Mutating a minibinder against the universal stress protein UspA

The target is UspA from Xanthomonadaceae: MYRNILVATDGSELAARGVEHAATLAAGLGASLTIVTVSEPWNTALTDPSGLVGFDEFLKDYRAAAQTRADEVLAAARQAAARHGVDATTLFVAEQPPADAILETAAARGTDVVVMASHGRRGLGRLLLGSQTQAVVARSELPVLIVR

The starting binder is: MNSEDYVMIAIADPEYWDSLSDEELQAVIEDPDAHYTEEMEPAEVPLLFFRDVPDPVESLRNVLRAYVNQ

Folding the sequences together gives this model.
Amino acid sequence: MYRNILVATDGSELAARGVEHAATLAAGLGASLTIVTVSEPWNTALTDPSGLVGFDEFLKDYRAAAQTRADEVLAAARQAAARHGVDATTLFVAEQPPADAILETAAARGTDVVVMASHGRRGLGRLLLGSQTQAVVARSELPVLIVR
Amino acid sequence: MNSEDYVMIAIADPEYWDSLSDEELQAVIEDPDAHYTEEMEPAEVPLLFFRDVPDPVESLRNVLRAYVNQ
């Protein structure tokens, strides 16, 4: 029996369907629900701008904006879970590739099943997923439930 | 094992599948395509993926029960 459900969200309408689905399952099973959102790393492909005036201020603004968006995403997701009677735990994981953050959080919290939303599929036995969803599916040692 | 050795199962009829024996569910896991066509999969049907889980039948049963108990 599943006891700990983890759902990832980026705040999109598609991800909101995943949160609703995970909350419904958590309510029906009496399981705990953790809602995670992840911000991408500050772009590491660029040349090191350490000589730029105001770079520290730029990073501060970048990180503050990411925190604000995460707070909004998680607040909306927690309200959705609450509409299903689920008091979800919310987590923001800053500046990591989303698949890494999701799998590491799942391991740290003793997750039994990972829920993600992803777009469609093309044909039997062949599935087109977002790149981070594909990475989670390919690397997970836990069941992964994809909501469409 | 590599990342391409996962099982993918469309959860199209959880009440029917939950009524199956464990041996019958094992058969679904071993050949998911034999028990599925695109005409049987509405767009909103969830997909279950797993790889190297200790008890695949139990993993599938847990998902089925979650849907049946809603």

Nothing here is measured in a lab: structures and outcomes alike are computed predictions.

What happens when the binder's Tyr36, a loop residue with no steady target contact, is changed to Ile? Result: predicted affinity is essentially unchanged, and the start remains the baseline. Ile36 finds no partner either, although the binder's Phe49 loses its contact with the target's Leu127.

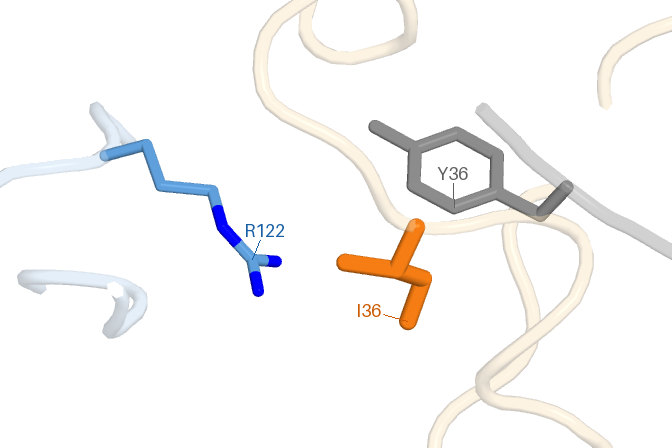
Tyr36 to Ile near the target's Arg122, with the old binder laid onto the new pose, the old side chain gray, the new one orange and the target blue. The close-ups each come from a single predicted structure, whose polar contacts are dashed; the text goes by what most predictions agree on, which may be fewer bonds.

Does Trp17 to Tyr matter, at a position in the binder's first helix that has no steady hold on the target? Result: predicted affinity increases, and this design becomes the baseline. Tyr17 also stays off the target, so the contacts do not explain the gain.

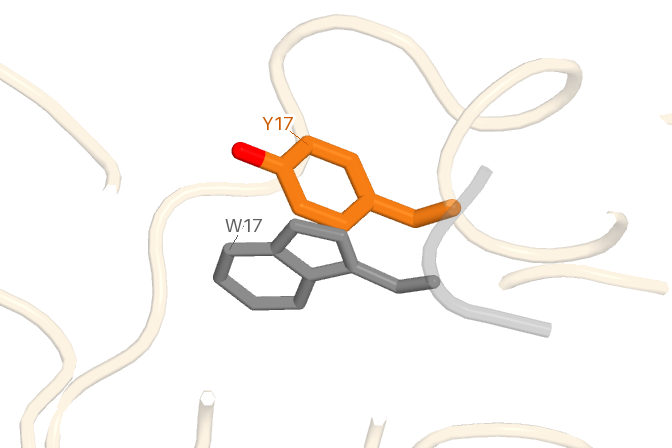
Trp17 to Tyr, with no target residue close enough to draw.

Leu47, in the binder's second strand, lies against the target's Leu127 and Arg148 and forms a backbone hydrogen bond with Ile146. What does Leu47 to Trp do? Result: the prediction is level, so Leu stays. Trp keeps those contacts and adds the target's Gly120, Arg121, Arg122 and Leu129. There seems to be room for a large ring, but touching more residues brings no advantage.

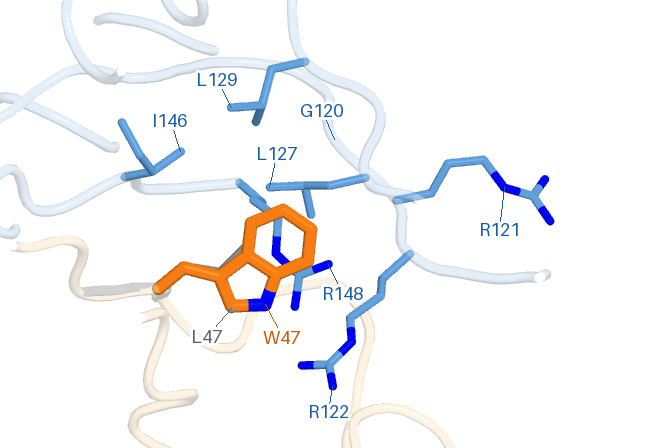
Leu47 to Trp among the target's Gly120, Arg121, Arg122, Leu127, Leu129, Ile146 and Arg148.

How about Glu41 to Tyr, where the glutamate, in the third helix, forms a salt bridge with the target's Arg148? Result: there is no clear predicted change, and Glu is retained. Tyr41 has no steady contact, while the binder's Met1 gains the target's Ala138 and its Met8 leaves the target's Leu127. The salt bridge appears dispensable in this baseline.

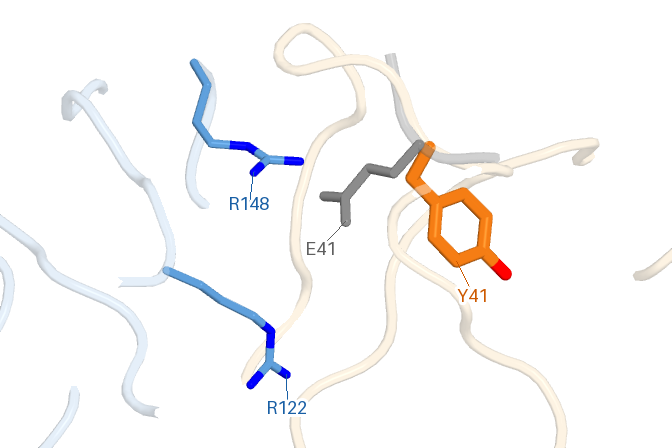
Glu41 to Tyr, with the target's Arg122 and Arg148.

Ile11, in a binder loop, just grazes the target's Leu145. What follows from Ile11 to Leu? Result: a predicted loss, so Ile stays. Leu makes the same faint contact. Elsewhere the binder picks up the target's Ala138 and Leu142, but its Glu58 loses a hydrogen bond to the target's Met1 backbone. Perhaps the different branching shifts how the binder sits.

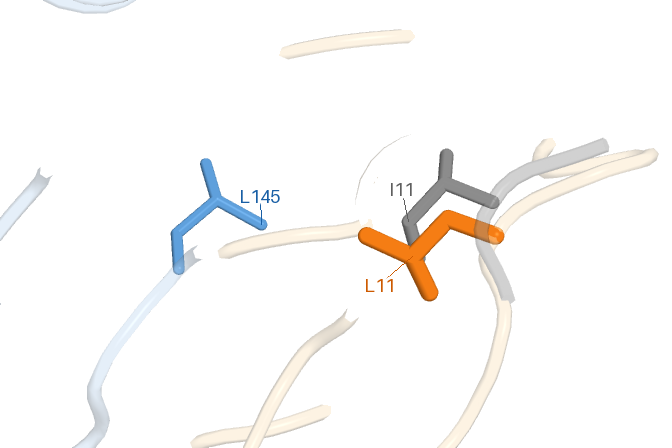
Ile11 to Leu beside the target's Leu145.

What about Ile11 to Glu together with Phe49 to His? Ile11 brushes the target's Leu145, while Phe49, in the second strand, rests on the target's Leu127, Val137 and Ile146 and pairs its backbone with Val144. Result: predicted affinity decreases sharply, and both mutations are dropped. The binder can no longer be placed with confidence. Polar groups probably suit these hydrophobic surroundings poorly, though the two effects cannot be separated.

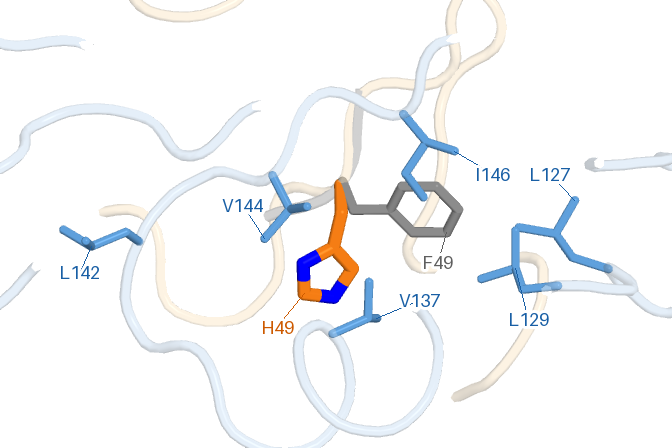
Phe49 to His amid the target's Leu127, Leu129, Val137, Leu142, Val144 and Ile146.

Ala43, in the third helix, is at the edge of contact with the target's Arg148. How does Ala43 to Glu fare? Result: it ties with the baseline by the score and is not kept. Glu43 only skims the target's Gly120 and Arg148. An opposite charge nearby does not guarantee a salt bridge.

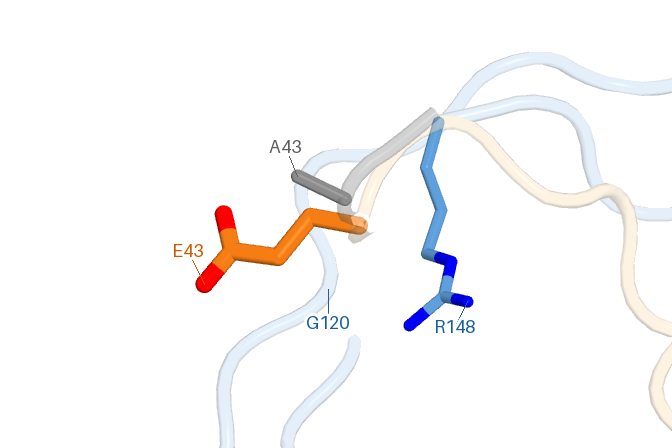
Ala43 to Glu near the target's Gly120 and Arg148.

In the binder's fourth helix, Ala66 sits against the target's Leu25 and Leu29. What comes of Ala66 to Gly? Result: the design comes out ahead in the prediction and is the new baseline. Gly66 lightly touches the target's Thr24, Leu25, Gly28 and Leu29. The binder's Asn69 now meets the target's Gly28 and hydrogen bonds to its backbone, and the binder's Arg51 gains packing on Ala138. Removing the methyl group may let the two helices settle together.

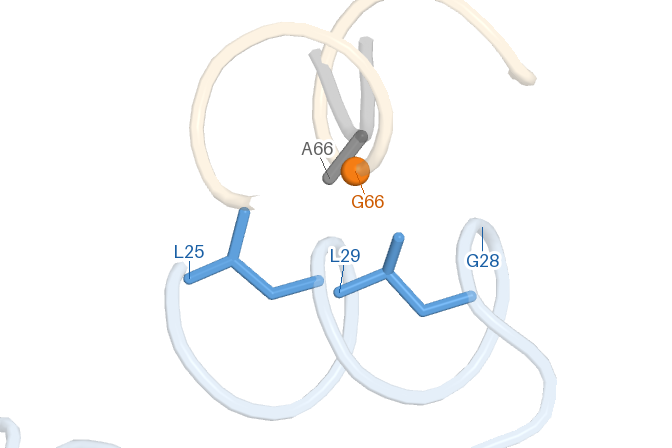
Ala66 to Gly facing the target's Leu25, Gly28 and Leu29.

What if two loop residues change, Tyr36 to Asp and Arg51 to Trp? Tyr36 now leans on the target's Arg122, and Arg51 touches the target's Ala138 and hydrogen bonds to the backbone of Val137 and Ala138. Result: the pair is inferior by the score and is discarded. Asp36 makes a salt bridge with Arg122, while Trp51 keeps the packing without the hydrogen bonds. Arginine is well suited to backbone oxygens at a helix end, so losing it may be the cost, but neither mutation is tested alone.

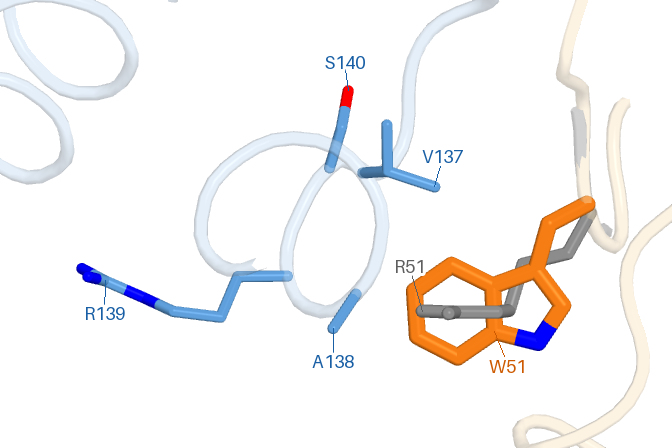
Arg51 to Trp by the target's Val137, Ala138, Arg139 and Ser140.

Ala10, in the first strand, hardly reaches the target's Arg122. Does Ala10 to Leu make a difference? Result: predicted affinity holds steady, and Ala remains. Leu10 brushes the target's Arg148 instead, and the binder's Met8 and Tyr36 come off Arg122. The bulk seems to rearrange contacts without benefit.

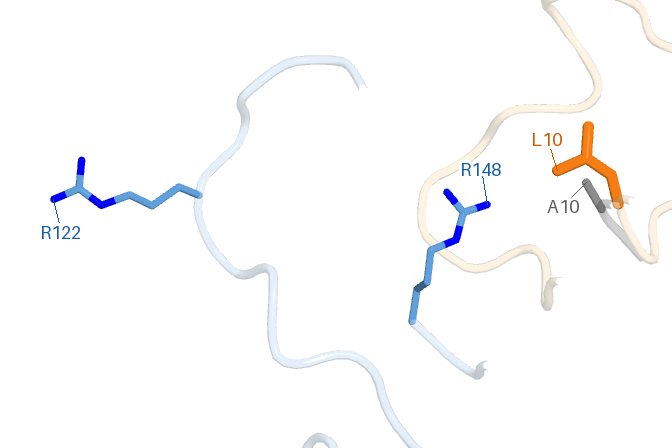
Ala10 to Leu, with the target's Arg122 and Arg148.

How do His35 to Tyr and Phe50 to Leu work together? His35 is a loop residue without a steady target contact, and Phe50, in the second strand, covers the target's Pro143. Result: a predicted gain, and both mutations enter the baseline. Tyr35 stays clear of the target and Leu50 still covers Pro143. That contact evidently needs no aromatic ring, but the source of the gain is unclear.

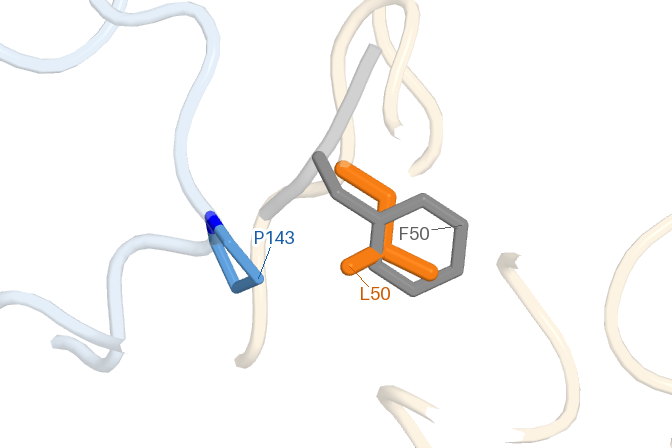
Phe50 to Leu against the target's Pro143.

In the binder's loops, Tyr36 now only grazes the target's Arg122, and Val53 rests on the target's Pro143. Where do Tyr36 to Leu and Val53 to Pro lead? Result: the design falls behind in the prediction, and neither is kept. Both new residues lack steady contacts. Less hydrophobic cover on Pro143 is one plausible cause, and proline may also constrain the loop.

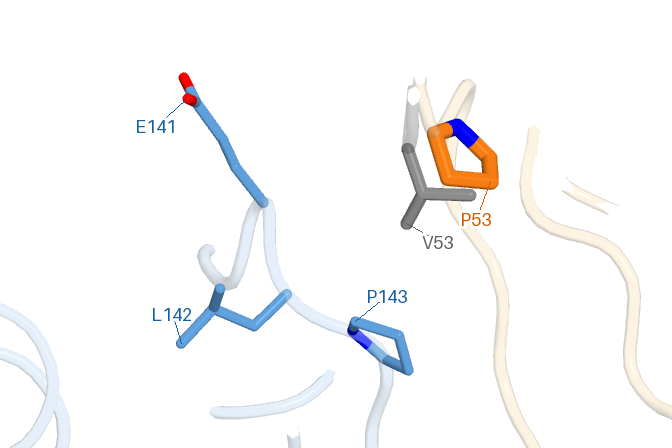
Val53 to Pro near the target's Glu141, Leu142 and Pro143.

What of Asp33 to Glu with Val45 to Ile, again in loops? Asp33 has no steady partner, and Val45 hydrogen bonds through its backbone to the target's Arg148. Result: predicted affinity decreases, so the baseline stands. Glu33 just reaches the target's Arg122 and Ile45 keeps the hydrogen bond, which leaves the loss unexplained.

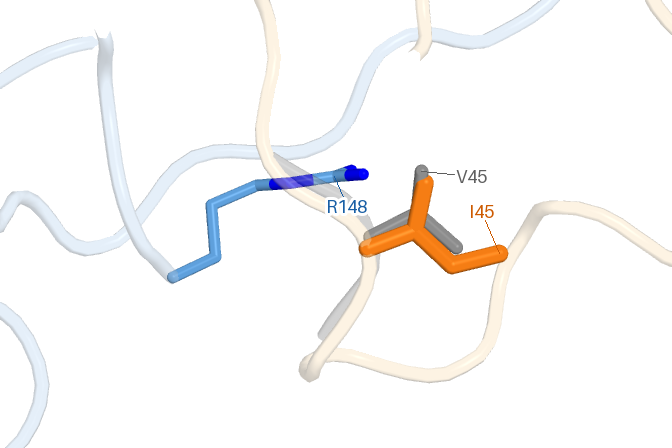
Val45 to Ile beside the target's Arg148.

Pro42, in the third helix, also offers its backbone to the target's Arg148. What does Pro42 to Glu bring? Result: it is superior by the score and becomes the baseline. Glu42 itself has no steady contact. However, the binder's Glu41 now lies against the target's Arg121 and hydrogen bonds to the Arg122 backbone, and the binder's Glu44 meets Arg148. Removing the rigid proline may help this acidic stretch fit the arginines.

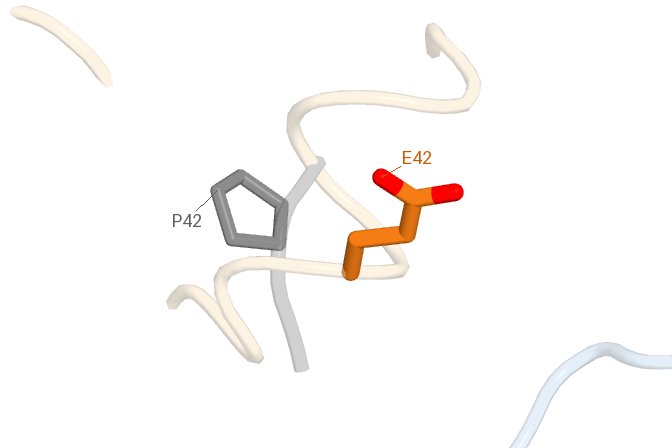
Pro42 to Glu, with no target residue within drawing distance.

Arg65, in the fourth helix, has a glancing contact with the target's Leu29. What is the effect of Arg65 to Trp? Result: neither a predicted gain nor a loss, so Arg stays. Trp65 lies on the target's Met1, while the binder's Val63 leaves the target's Tyr2. One contact may simply offset the other.

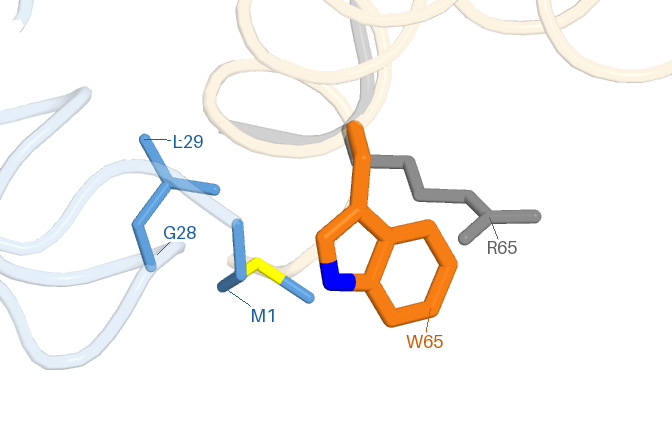
Arg65 to Trp near the target's Met1, Gly28 and Leu29.

Gly66 lightly touches the target's Thr24, Leu25, Gly28 and Leu29. How does Gly66 to Ala behave in the present baseline? Result: predicted affinity decreases, and Gly is retained. Ala66 presses on Leu29, the binder's Tyr67 trades the target's Thr24 for Leu145, and hydrogen bonds to the target's first two residues are reshuffled. Both comparisons at this position suggest that even a methyl group displaces the helix.

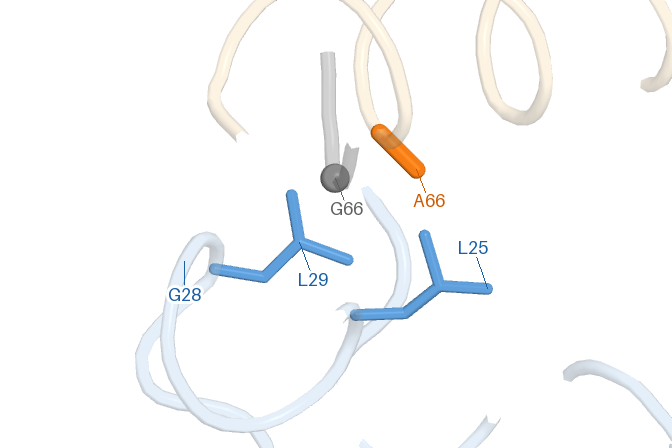
Gly66 to Ala facing the target's Leu25, Gly28 and Leu29.

What happens with Tyr36 to Arg and Glu41 to Lys? Tyr36 now rests on the target's Arg122 and hydrogen bonds to Arg148. Glu41 touches the target's Arg121 and Arg122, bonds to the Arg122 backbone and forms a salt bridge with Arg148. Result: the pair comes out behind in the prediction and is set aside. Neither new residue holds a contact, and the binder's Met8 and Asp33 lose Arg122 too. Repulsion from the arginines is a likely reason, though each mutation's share is unknown.

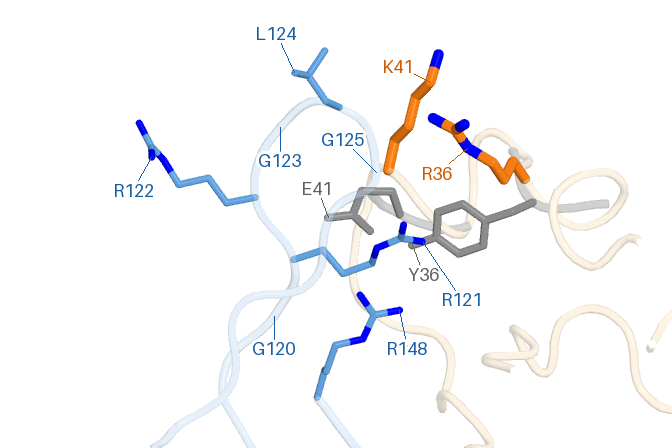
Tyr36 to Arg and Glu41 to Lys by the target's loop from Gly120 to Gly125 and its Arg148.

Ile11 grazes the target's Leu145, and Leu50 covers the target's Pro143. How do Ile11 to Val and Leu50 to Ala compare? Result: a predicted loss, and both are dropped. Val11 keeps the faint contact, but Ala50 loses Pro143. Alanine is probably too short, although Val11 may contribute, since position 11 has already proved sensitive.

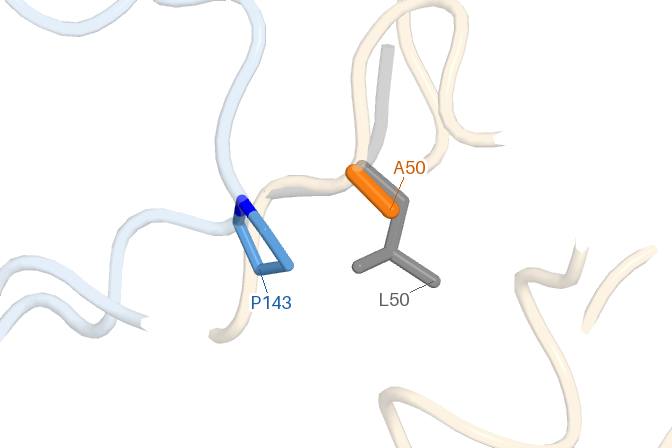
Leu50 to Ala beside the target's Pro143.

And Val45 to Trp, where the binder's backbone hydrogen bonds to the target's Arg148? Result: the design is inferior by the score, so Val stays. The bond survives, but the ring finds no target surface. Far away, the binder's Tyr67 moves from the target's Thr24 to Leu145, so the bulk may shift the pose.

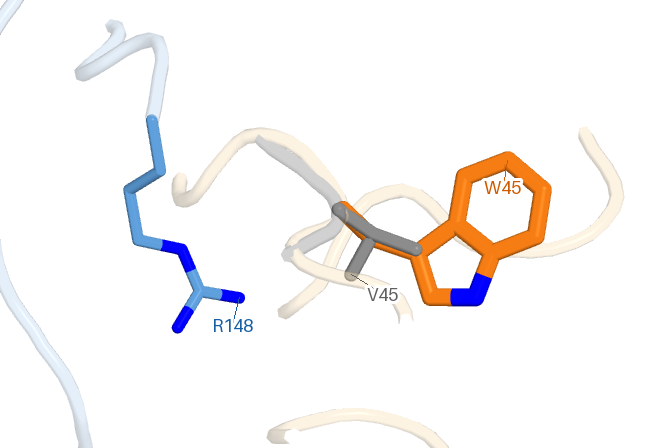
Val45 to Trp beside the target's Arg148.

The best design carries Trp17 to Tyr, His35 to Tyr, Pro42 to Glu, Phe50 to Leu and Ala66 to Gly. Its modelled interface is confident, and its predicted affinity is far above that of the start.

Its sequence is: MNSEDYVMIAIADPEYYDSLSDEELQAVIEDPDAYYTEEMEEAEVPLLFLRDVPDPVESLRNVLRGYVNQ

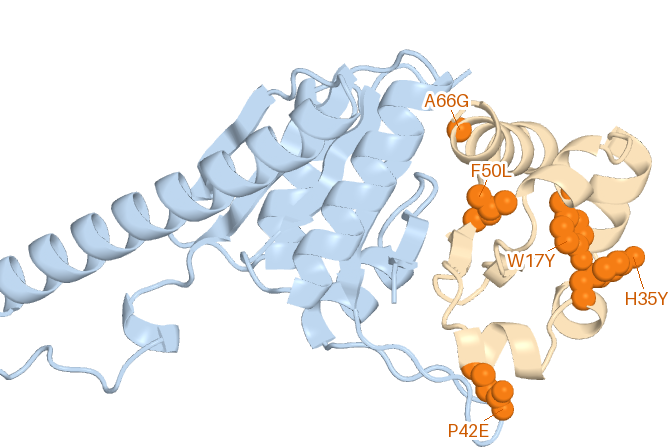
The final complex, with the target pale blue, the binder pale orange and side chains that differ from the start as orange spheres.

What does this target want? The predictions favor a binder strand that pairs with the target's Val144 and Ile146 through the backbone of positions 49 and 47. Its side chains should be hydrophobic: Leu or Trp at 47, Leu48 against the target's Leu145, and Phe49 over Leu127, Val137 and Ile146. The binder's Leu50 and Val53 cover Pro143, and its Arg51 supplies a hydrogen bond to the Ala138 backbone.

Facing the target's Arg121, Arg122 and Arg148, the predictions favor acidic and aromatic partners such as Asp33, Tyr36, Glu41 and Glu44, with Glu rather than Pro at 42. In the fourth helix they favor Gly at 66, with Tyr67 and Asn69 reaching the target's helix from His21 to Gly28.

They disfavor replacing Ile11 or enlarging Val45. On the evidence of paired mutations only, they also argue against polar residues at 11 and 49, positive charges at 36 and 41, and uncovering the target's Pro143.